The target is 4-hydroxy-tetrahydrodipicolinate synthase from Gammaproteobacteria, an enzyme of lysine biosynthesis.

Target sequence: MDIPQILYNVPTRTACDLLPETVAILSQKENIVGIKEASPDPQRLTELKSCIEDESFLFYSGDDLTAFKFLSEGGHGIISVTANVVPEKISNICNLVLEGDFKGAQEIDSELTDLHEVLFIETSPIPVKWTLNKLGRIPLGIRLPLTVLDKQCIPEIELILNKLGLTN

Starting minibinder, 70 residues: SFQVSLLKDGEVEVLPVYYGSEDDDAEPTNLEVEATIKETKKGYLVNARARYDYDGEDYDENYVFVKRKR

Structure prediction before any mutation:
Amino acid sequence: MDIPQILYNVPTRTACDLLPETVAILSQKENIVGIKEASPDPQRLTELKSCIEDESFLFYSGDDLTAFKFLSEGGHGIISVTANVVPEKISNICNLVLEGDFKGAQEIDSELTDLHEVLFIETSPIPVKWTLNKLGRIPLGIRLPLTVLDKQCIPEIELILNKLGLTN
Amino acid sequence: SFQVSLLKDGEVEVLPVYYGSEDDDAEPTNLEVEATIKETKKGYLVNARARYDYDGEDYDENYVFVKRKR
Repeated sequence: MDIPQILYNVPTRTACDLLPETVAILSQKENIVGIKEASPDPQRLTELKSCIEDESFLFYSGDDLTAFKFLSEGGHGIISVTANVVPEKISNICNLVLEGDFKGAQEIDSELTDLHEVLFIETSPIPVKWTLNKLGRIPLGIRLPLTVLDKQCIPEIELILNKLGLTN
Repeated sequence: SFQVSLLKDGEVEVLPVYYGSEDDDAEPTNLEVEATIKETKKGYLVNARARYDYDGEDYDENYVFVKRKR
């Protein structure tokens, strides 16, 4: 028996867009159970849902900047780089969306726009790993990435962490 | 690469992620997954944390899933 698998669409990195019609065909395979959709297109989830009749098919957002809207339109979860830094804030957004308080969720999400962007100031996961080490959350014995964060990026990351009250 | 997913039956599993037809040769090692589930009136909120080694790098990732009640 084939193991369950998640499709991944990230056209901004691959220069190849996995179109909703194509996802629908692939979803007919028994072991394809969902998609991590990282396209920033605000219409994509609606298009996917219109093409895929299987109510069990999973839709995960892979794009932090649009994840709140994705979830509010019926997405099943988010795979978030920002959740590594502020997991309670991301969890609160998701809880508020689940409960139907979209305005409350949007207020929290709007505080995070700069953090979402700055964690991609260079290739992920370099900025987020640097941030977690700076915050003391990486335990003793975890090795940092072989490619270290460009020192020119540090002041912008630190400014945003300070604005969010994460540093002293 | 891999990601944690909440399957239909409520299980949390690590699943391969495909960019269409490409295969990865490496598999994660030292995989640890922690998950908590919070039931609410309208559904379930799942927080998961996965720590693992993959392709020469260490990962510590956080995921949030929702499962809506009917």

The site centers on the target's His76 to Ile79 loop, with Tyr60 and the helix carrying Ser91 and Cys94 nearby. It extends to the target's N-terminal segment and to Lys129 and the loop around Ile142. The binder's fifth strand lies along the central loop, with binder Val64 and Val66 making backbone hydrogen bonds to target Ile78 and His76. All structures and binding outcomes here are predictions, with no experiment behind them. Each variant is made from the running best, initially the starting binder.

Per the model, K67F probably impairs recognition of the target, and it is dropped. Binder Lys67, on the fifth strand, has no lasting target contact, and the variant cannot be placed reliably, so the contacts do not explain the loss.

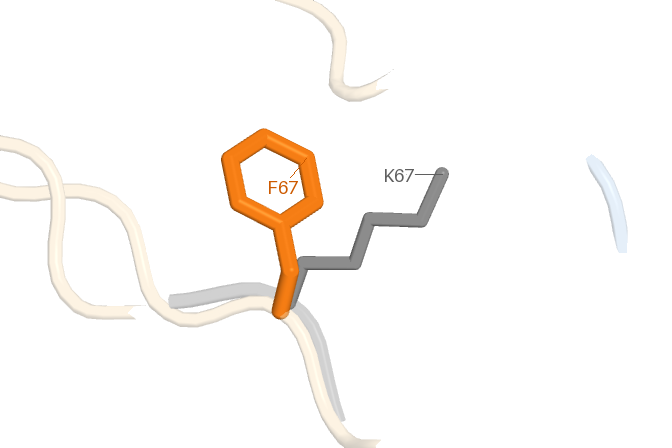
K67F, with the old side chain gray and the new one orange; target residues, blue in close-ups, are too distant to appear here. Each close-up shows one of several predicted models, with close polar atoms joined by dashes; the discussion ignores those that don't recur across predictions.

In silico, the S5A variant's affinity is on par with the running best, which stays unchanged. Binder Ser5, on the first strand, rests against target Tyr60. Alanine keeps that contact and adds target Ile6, while binder Tyr19 leaves target Thr14. The serine hydroxyl appears dispensable.

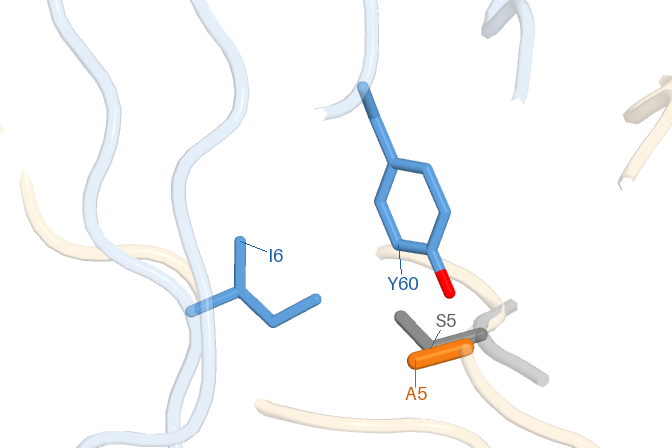
S5A with target Ile6 and Tyr60.

For D58P, the predicted change in binding is an increase, making this the running best. Binder Asp58, on the fifth strand, touches target Ile142 and hydrogen-bonds to the backbone of target Arg143. Proline trades these for packing against target Ile138 and keeps the backbone hydrogen bond to target Lys129. Binder Lys42, Glu57 and Glu61 also gain contacts with target Leu98, Lys129 and Asn84, respectively. The ring plausibly offers a nonpolar surface while restraining the backbone in a useful shape.

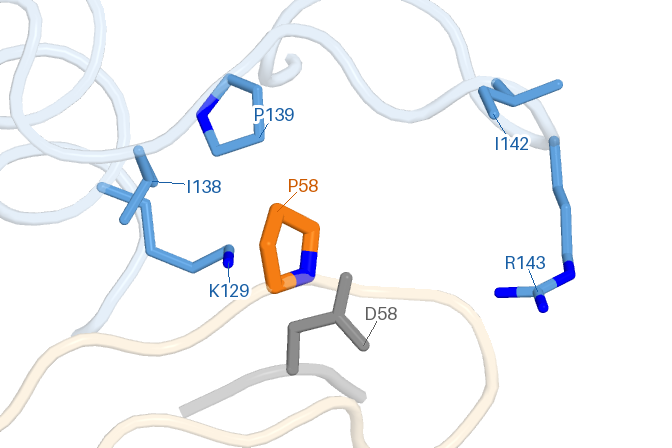
D58P with target Lys129, Ile138, Pro139, Ile142 and Arg143.

Modelled binding strength for V17A/Y63Q/K67D seems far lower than for the running best, and the variant is discarded. Beforehand, binder Val17 on the second strand meets target Tyr8, binder Tyr63 covers target Ile79, and binder Lys67 grazes target Leu98. No dependable complex emerges afterward. Lost nonpolar surface at positions 17 and 63 is a possible cause, but no substitution can be singled out.

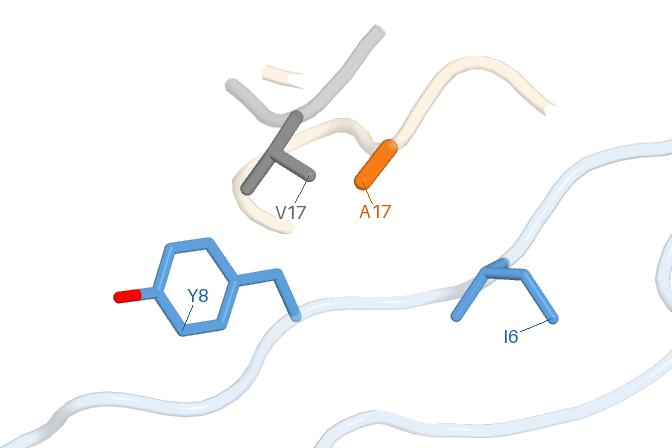
V17A with target Ile6 and Tyr8.

When binding is computed for D24P, the result is parity with the running best, so it is not adopted. Neither aspartate nor proline at this binder loop position holds on to the target.

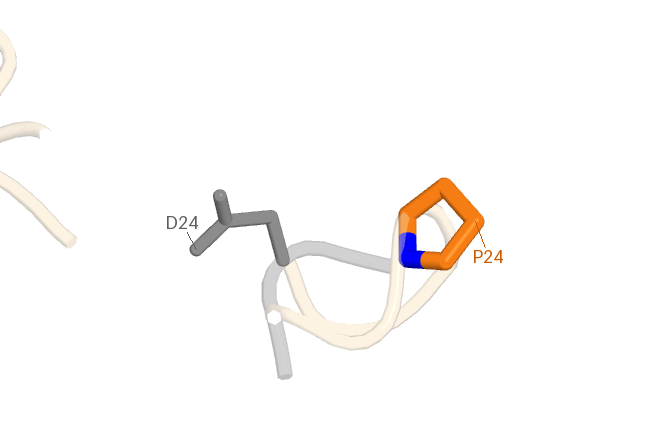
D24P, with the old binder laid onto the new pose and no target residue in range.

Per the model, S5A/N62D/Y63F probably impairs recognition severely, and it is rejected. Binder residue 5 shifts from target Ile6 to Tyr60, and binder Phe63 still meets target Ile79. Binder Asp62 keeps the backbone hydrogen bond to target Asn84 but packs against that residue instead of Pro87. Farther along, binder Glu57 loses its salt bridge to target Lys129, and binder Pro58 leaves target Ile138. Since S5A alone is neutral on the starting design, suspicion falls on the new charge at 62 or the missing hydroxyl at 63.

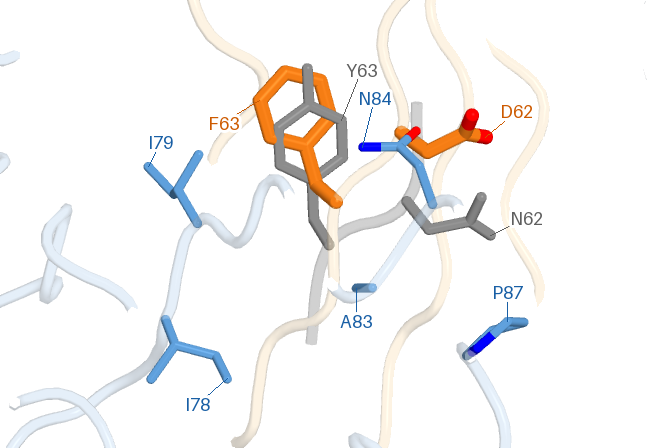
N62D and Y63F with target Ile78, Ile79, Ala83, Asn84 and Pro87.

In silico, the F65Y variant's affinity declines sharply, so phenylalanine stays. Both rings at this fifth-strand position lie against target Tyr60, but with tyrosine, binder Glu57, Pro58 and Glu61 lose packing against target Lys129, Ile138 and Asn84. A hydroxyl is costly to bury without a partner, and accommodating this one may displace the strand.

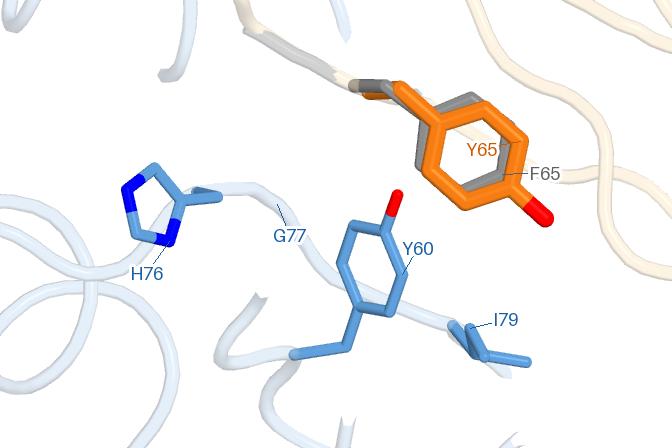
F65Y with target Tyr60, His76, Gly77 and Ile79.

For V17I/L45F/E57D, the predicted change in binding is a large decrease, and none is kept. In the running best, binder Val17 touches target Tyr8, binder Leu45 on the fourth strand sits against target Cys94 and Asn95, and binder Glu57 forms a salt bridge with target Lys129. The variant's placement is too uncertain to read. Extra bulk could crowd the first two sites, or the shorter aspartate could fall short of the lysine.

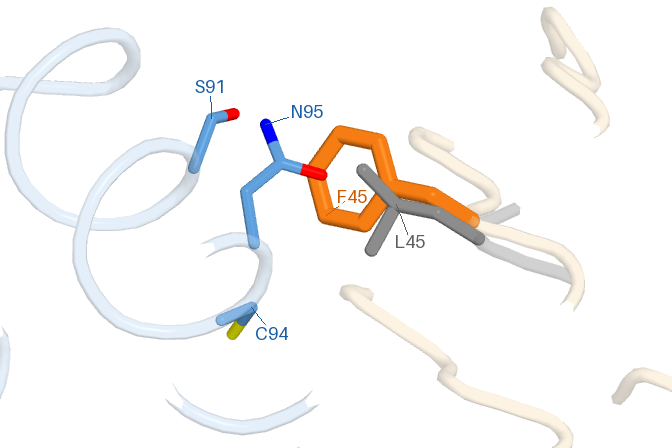
L45F with target Ser91, Cys94 and Asn95.

Modelled binding strength for I37V/N62H/V66I seems higher than for the running best, and all three are carried forward. Binder residue 37, on the third strand, has no stable contact before or after. Binder His62 preserves asparagine's backbone hydrogen bond to target Asn84 and its packing against Pro87. Binder Ile66 retains valine's contacts with target His76 and Cys94 and also reaches Leu71 and Leu98. Better filling of this hydrophobic patch is the most visible explanation, although V66I is not tested alone.

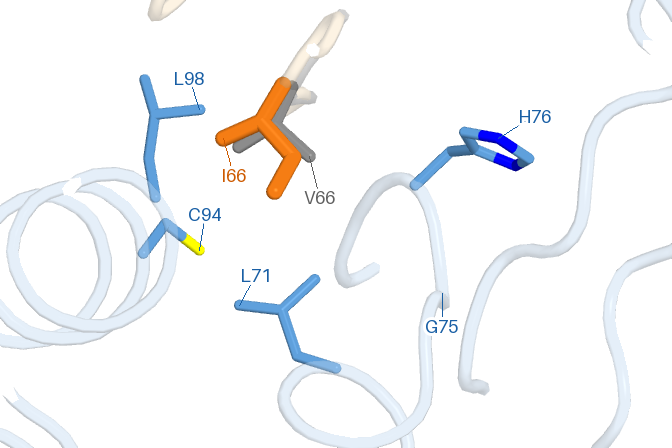
V66I with target Leu71, Gly75, His76, Cys94 and Leu98.

Computed binding for Q3P comes out level with the running best, which stands. By now binder Gln3, on the first strand, has no persistent target contact, and proline makes none either. Elsewhere, binder Phe65 gains target Ile79, while binder Asp55 loses a backbone hydrogen bond to target Arg143.

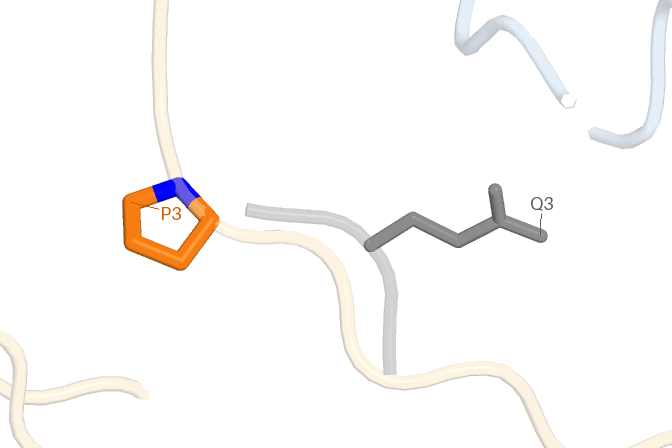
Q3P, with the old binder laid onto the new pose and no target residue near enough to draw.

Per the model, S5A/T36D/K67F probably enhances recognition, and it becomes the running best. Binder Ala5 brushes target Leu58 and Tyr60, where serine has ceased to make stable contact, and binder residue 36 on the third strand stays out of the interface. Binder Phe67 packs against target Leu58, replacing lysine's glancing contact with Leu98. Binder Phe2 also gains target Ile6 and Ile79, and binder Val4 gains target Ile6. On the starting design, S5A is neutral and K67F harmful, so the benefit may depend on the combination, on T36D, or on the substitutions adopted since.

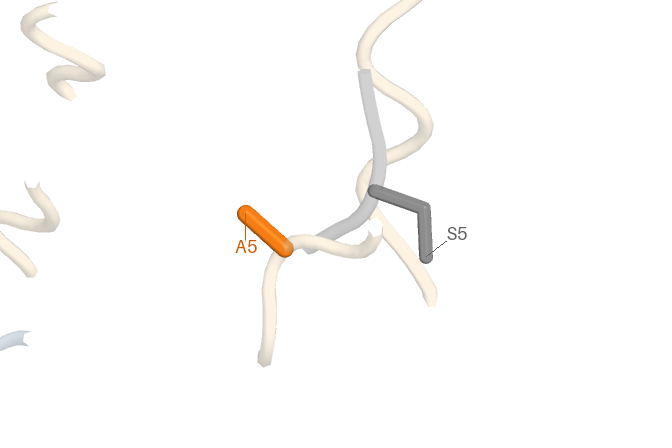
S5A, with no target residue near enough to draw.

In silico, the Q3A/L15H/K41S variant's affinity matches the running best, and it is set aside. Binder positions 3 and 41 engage the target with neither side chain, and binder His15 on the second strand touches target Pro4 as leucine does. Binder Val4 and Glu57 gain some packing while binder Phe2 and Pro58 lose some, perhaps balancing out.

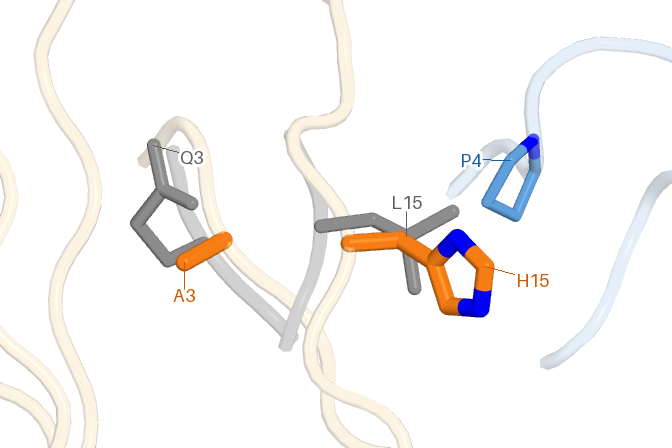
L15H and Q3A with target Pro4.

For G20P/S21D/V33L, essentially no change in binding is predicted, and the running best holds. Binder Pro20, in a loop, packs against target Gln5, Ile6 and Leu7, where glycine has no regular partner. Binder residues 21 and 33 remain uninvolved, and binder Pro58 loses target Leu140. Added contacts evidently need not improve a prediction.

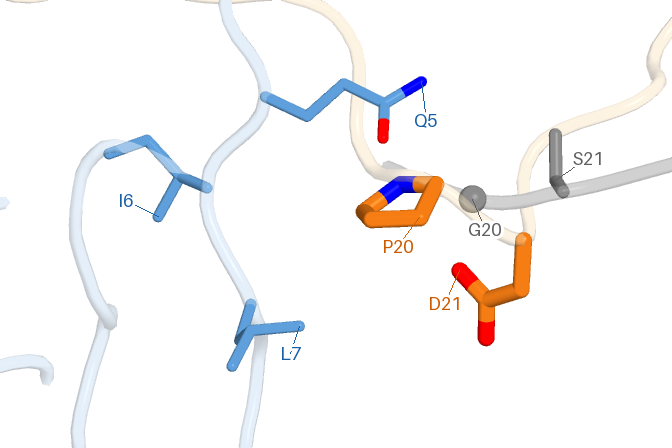
G20P and S21D with target Gln5, Ile6 and Leu7.

Modelled binding strength for K8I/P16L/G56R seems much lower than for the running best, so it is dropped. Binder Ile8 gives up lysine's faint contact with target Met1, and binder Leu16 gains an equally faint one with target Ile6. In the loop before the fifth strand, binder Arg56 loses glycine's backbone hydrogen bond to target Ile142. Binder Phe2 and Val4 also lose packing, despite new contacts at binder Lys42 and His62. Glycine may allow a backbone shape that arginine disfavors, though the three effects are not separated.

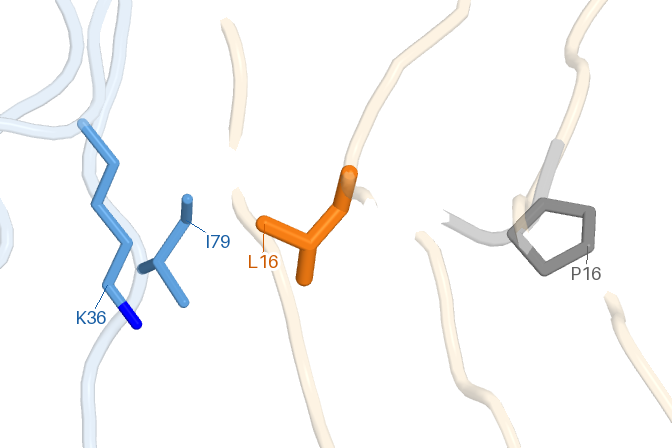
P16L with target Lys36 and Ile79, the old binder laid onto the new pose.

When binding is computed for K38T/T40G/E61D, the result is parity, and the variant is not kept. On the third strand, binder residue 38 has no regular partner either way, and binder Gly40 forfeits threonine's hydrogen bond to target Glu99. Binder Asp61 hydrogen-bonds to target Asn84, against which glutamate packs. Either the Glu99 bond contributes little or the changes offset each other.

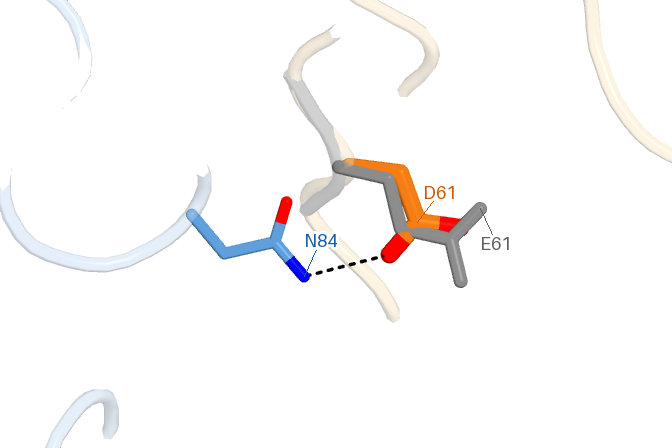
E61D with target Asn84.

Per the model, S21D probably leaves recognition intact, and the running best is unchanged. This binder loop position makes no lasting contact with either side chain. Binder Tyr18 gains contacts with target Ile3 and Ile6, while binder Glu57 stops packing against target Arg143.

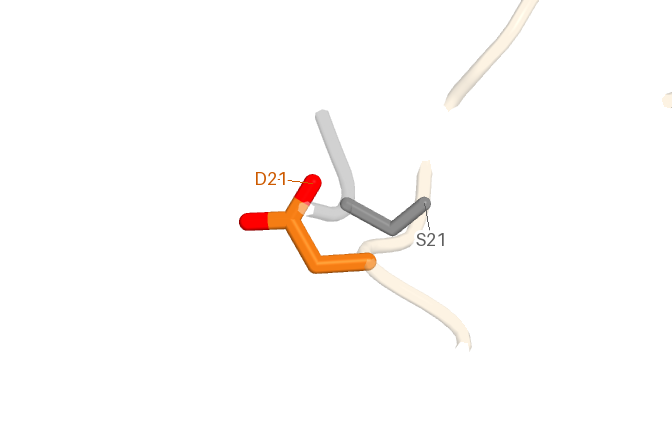
S21D, with no target residue in range.

In silico, the L45F variant's affinity falls steeply, and leucine is retained. Binder Phe45 keeps leucine's contacts with target Cys94 and Asn95 and adds Ser91. However, binder Gly56 loses its backbone hydrogen bond to target Ile142, and binder Pro58 leaves target Leu140. The larger ring may lever the binder out of position, which would also fit the large loss for V17I/L45F/E57D.

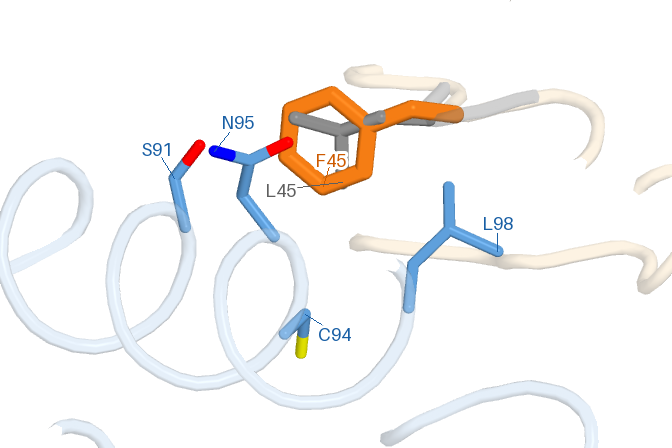
L45F with target Ser91, Cys94, Asn95 and Leu98.

The best design overall carries S5A/T36D/I37V/D58P/N62H/V66I/K67F and is predicted, with a confidently modelled interface, to bind far better than the start.

Its sequence: SFQVALLKDGEVEVLPVYYGSEDDDAEPTNLEVEADVKETKKGYLVNARARYDYDGEPYDEHYVFIFRKR

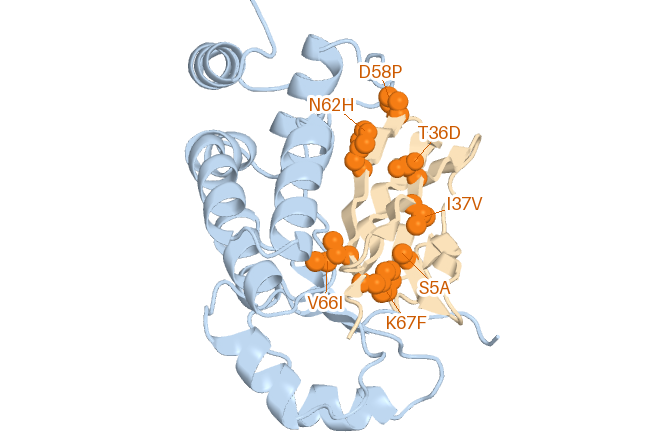
The final complex, with the target pale blue, the binder pale orange and side chains that differ from the start as orange spheres.

The predictions favor a binder strand paired with the backbone of target His76 and Ile78 and lined with closely fitting, largely nonpolar side chains. Binder Tyr63 meets target Ile79, binder Val64 meets target Ile90, Ser91 and Cys94, and binder Phe65 meets target Tyr60. Isoleucine at 66 reaches target Leu71 and Leu98, while phenylalanine at 67 reaches target Leu58, though it is favored only alongside other substitutions. Binder His62 and Arg68 flank this stretch with hydrogen bonds.

At the target's Lys129 and Ile138 to Arg143 loop, the predictions favor proline at binder position 58, the only gain isolated to one substitution, together with binder Gly56 for its backbone hydrogen bond and Glu57 for its salt bridge. Binder positions 3, 21 and 24 tolerate the replacements tried.

The models argue most clearly against phenylalanine in place of binder Leu45 and tyrosine at 65. Less certainly, they disfavor aspartate at 62 or replacing binder Val17, Gly56, Glu57 or Tyr63, all tested only in combination. Both clear cases keep their local contacts while losing distant ones, so a substitution is best judged across the whole interface.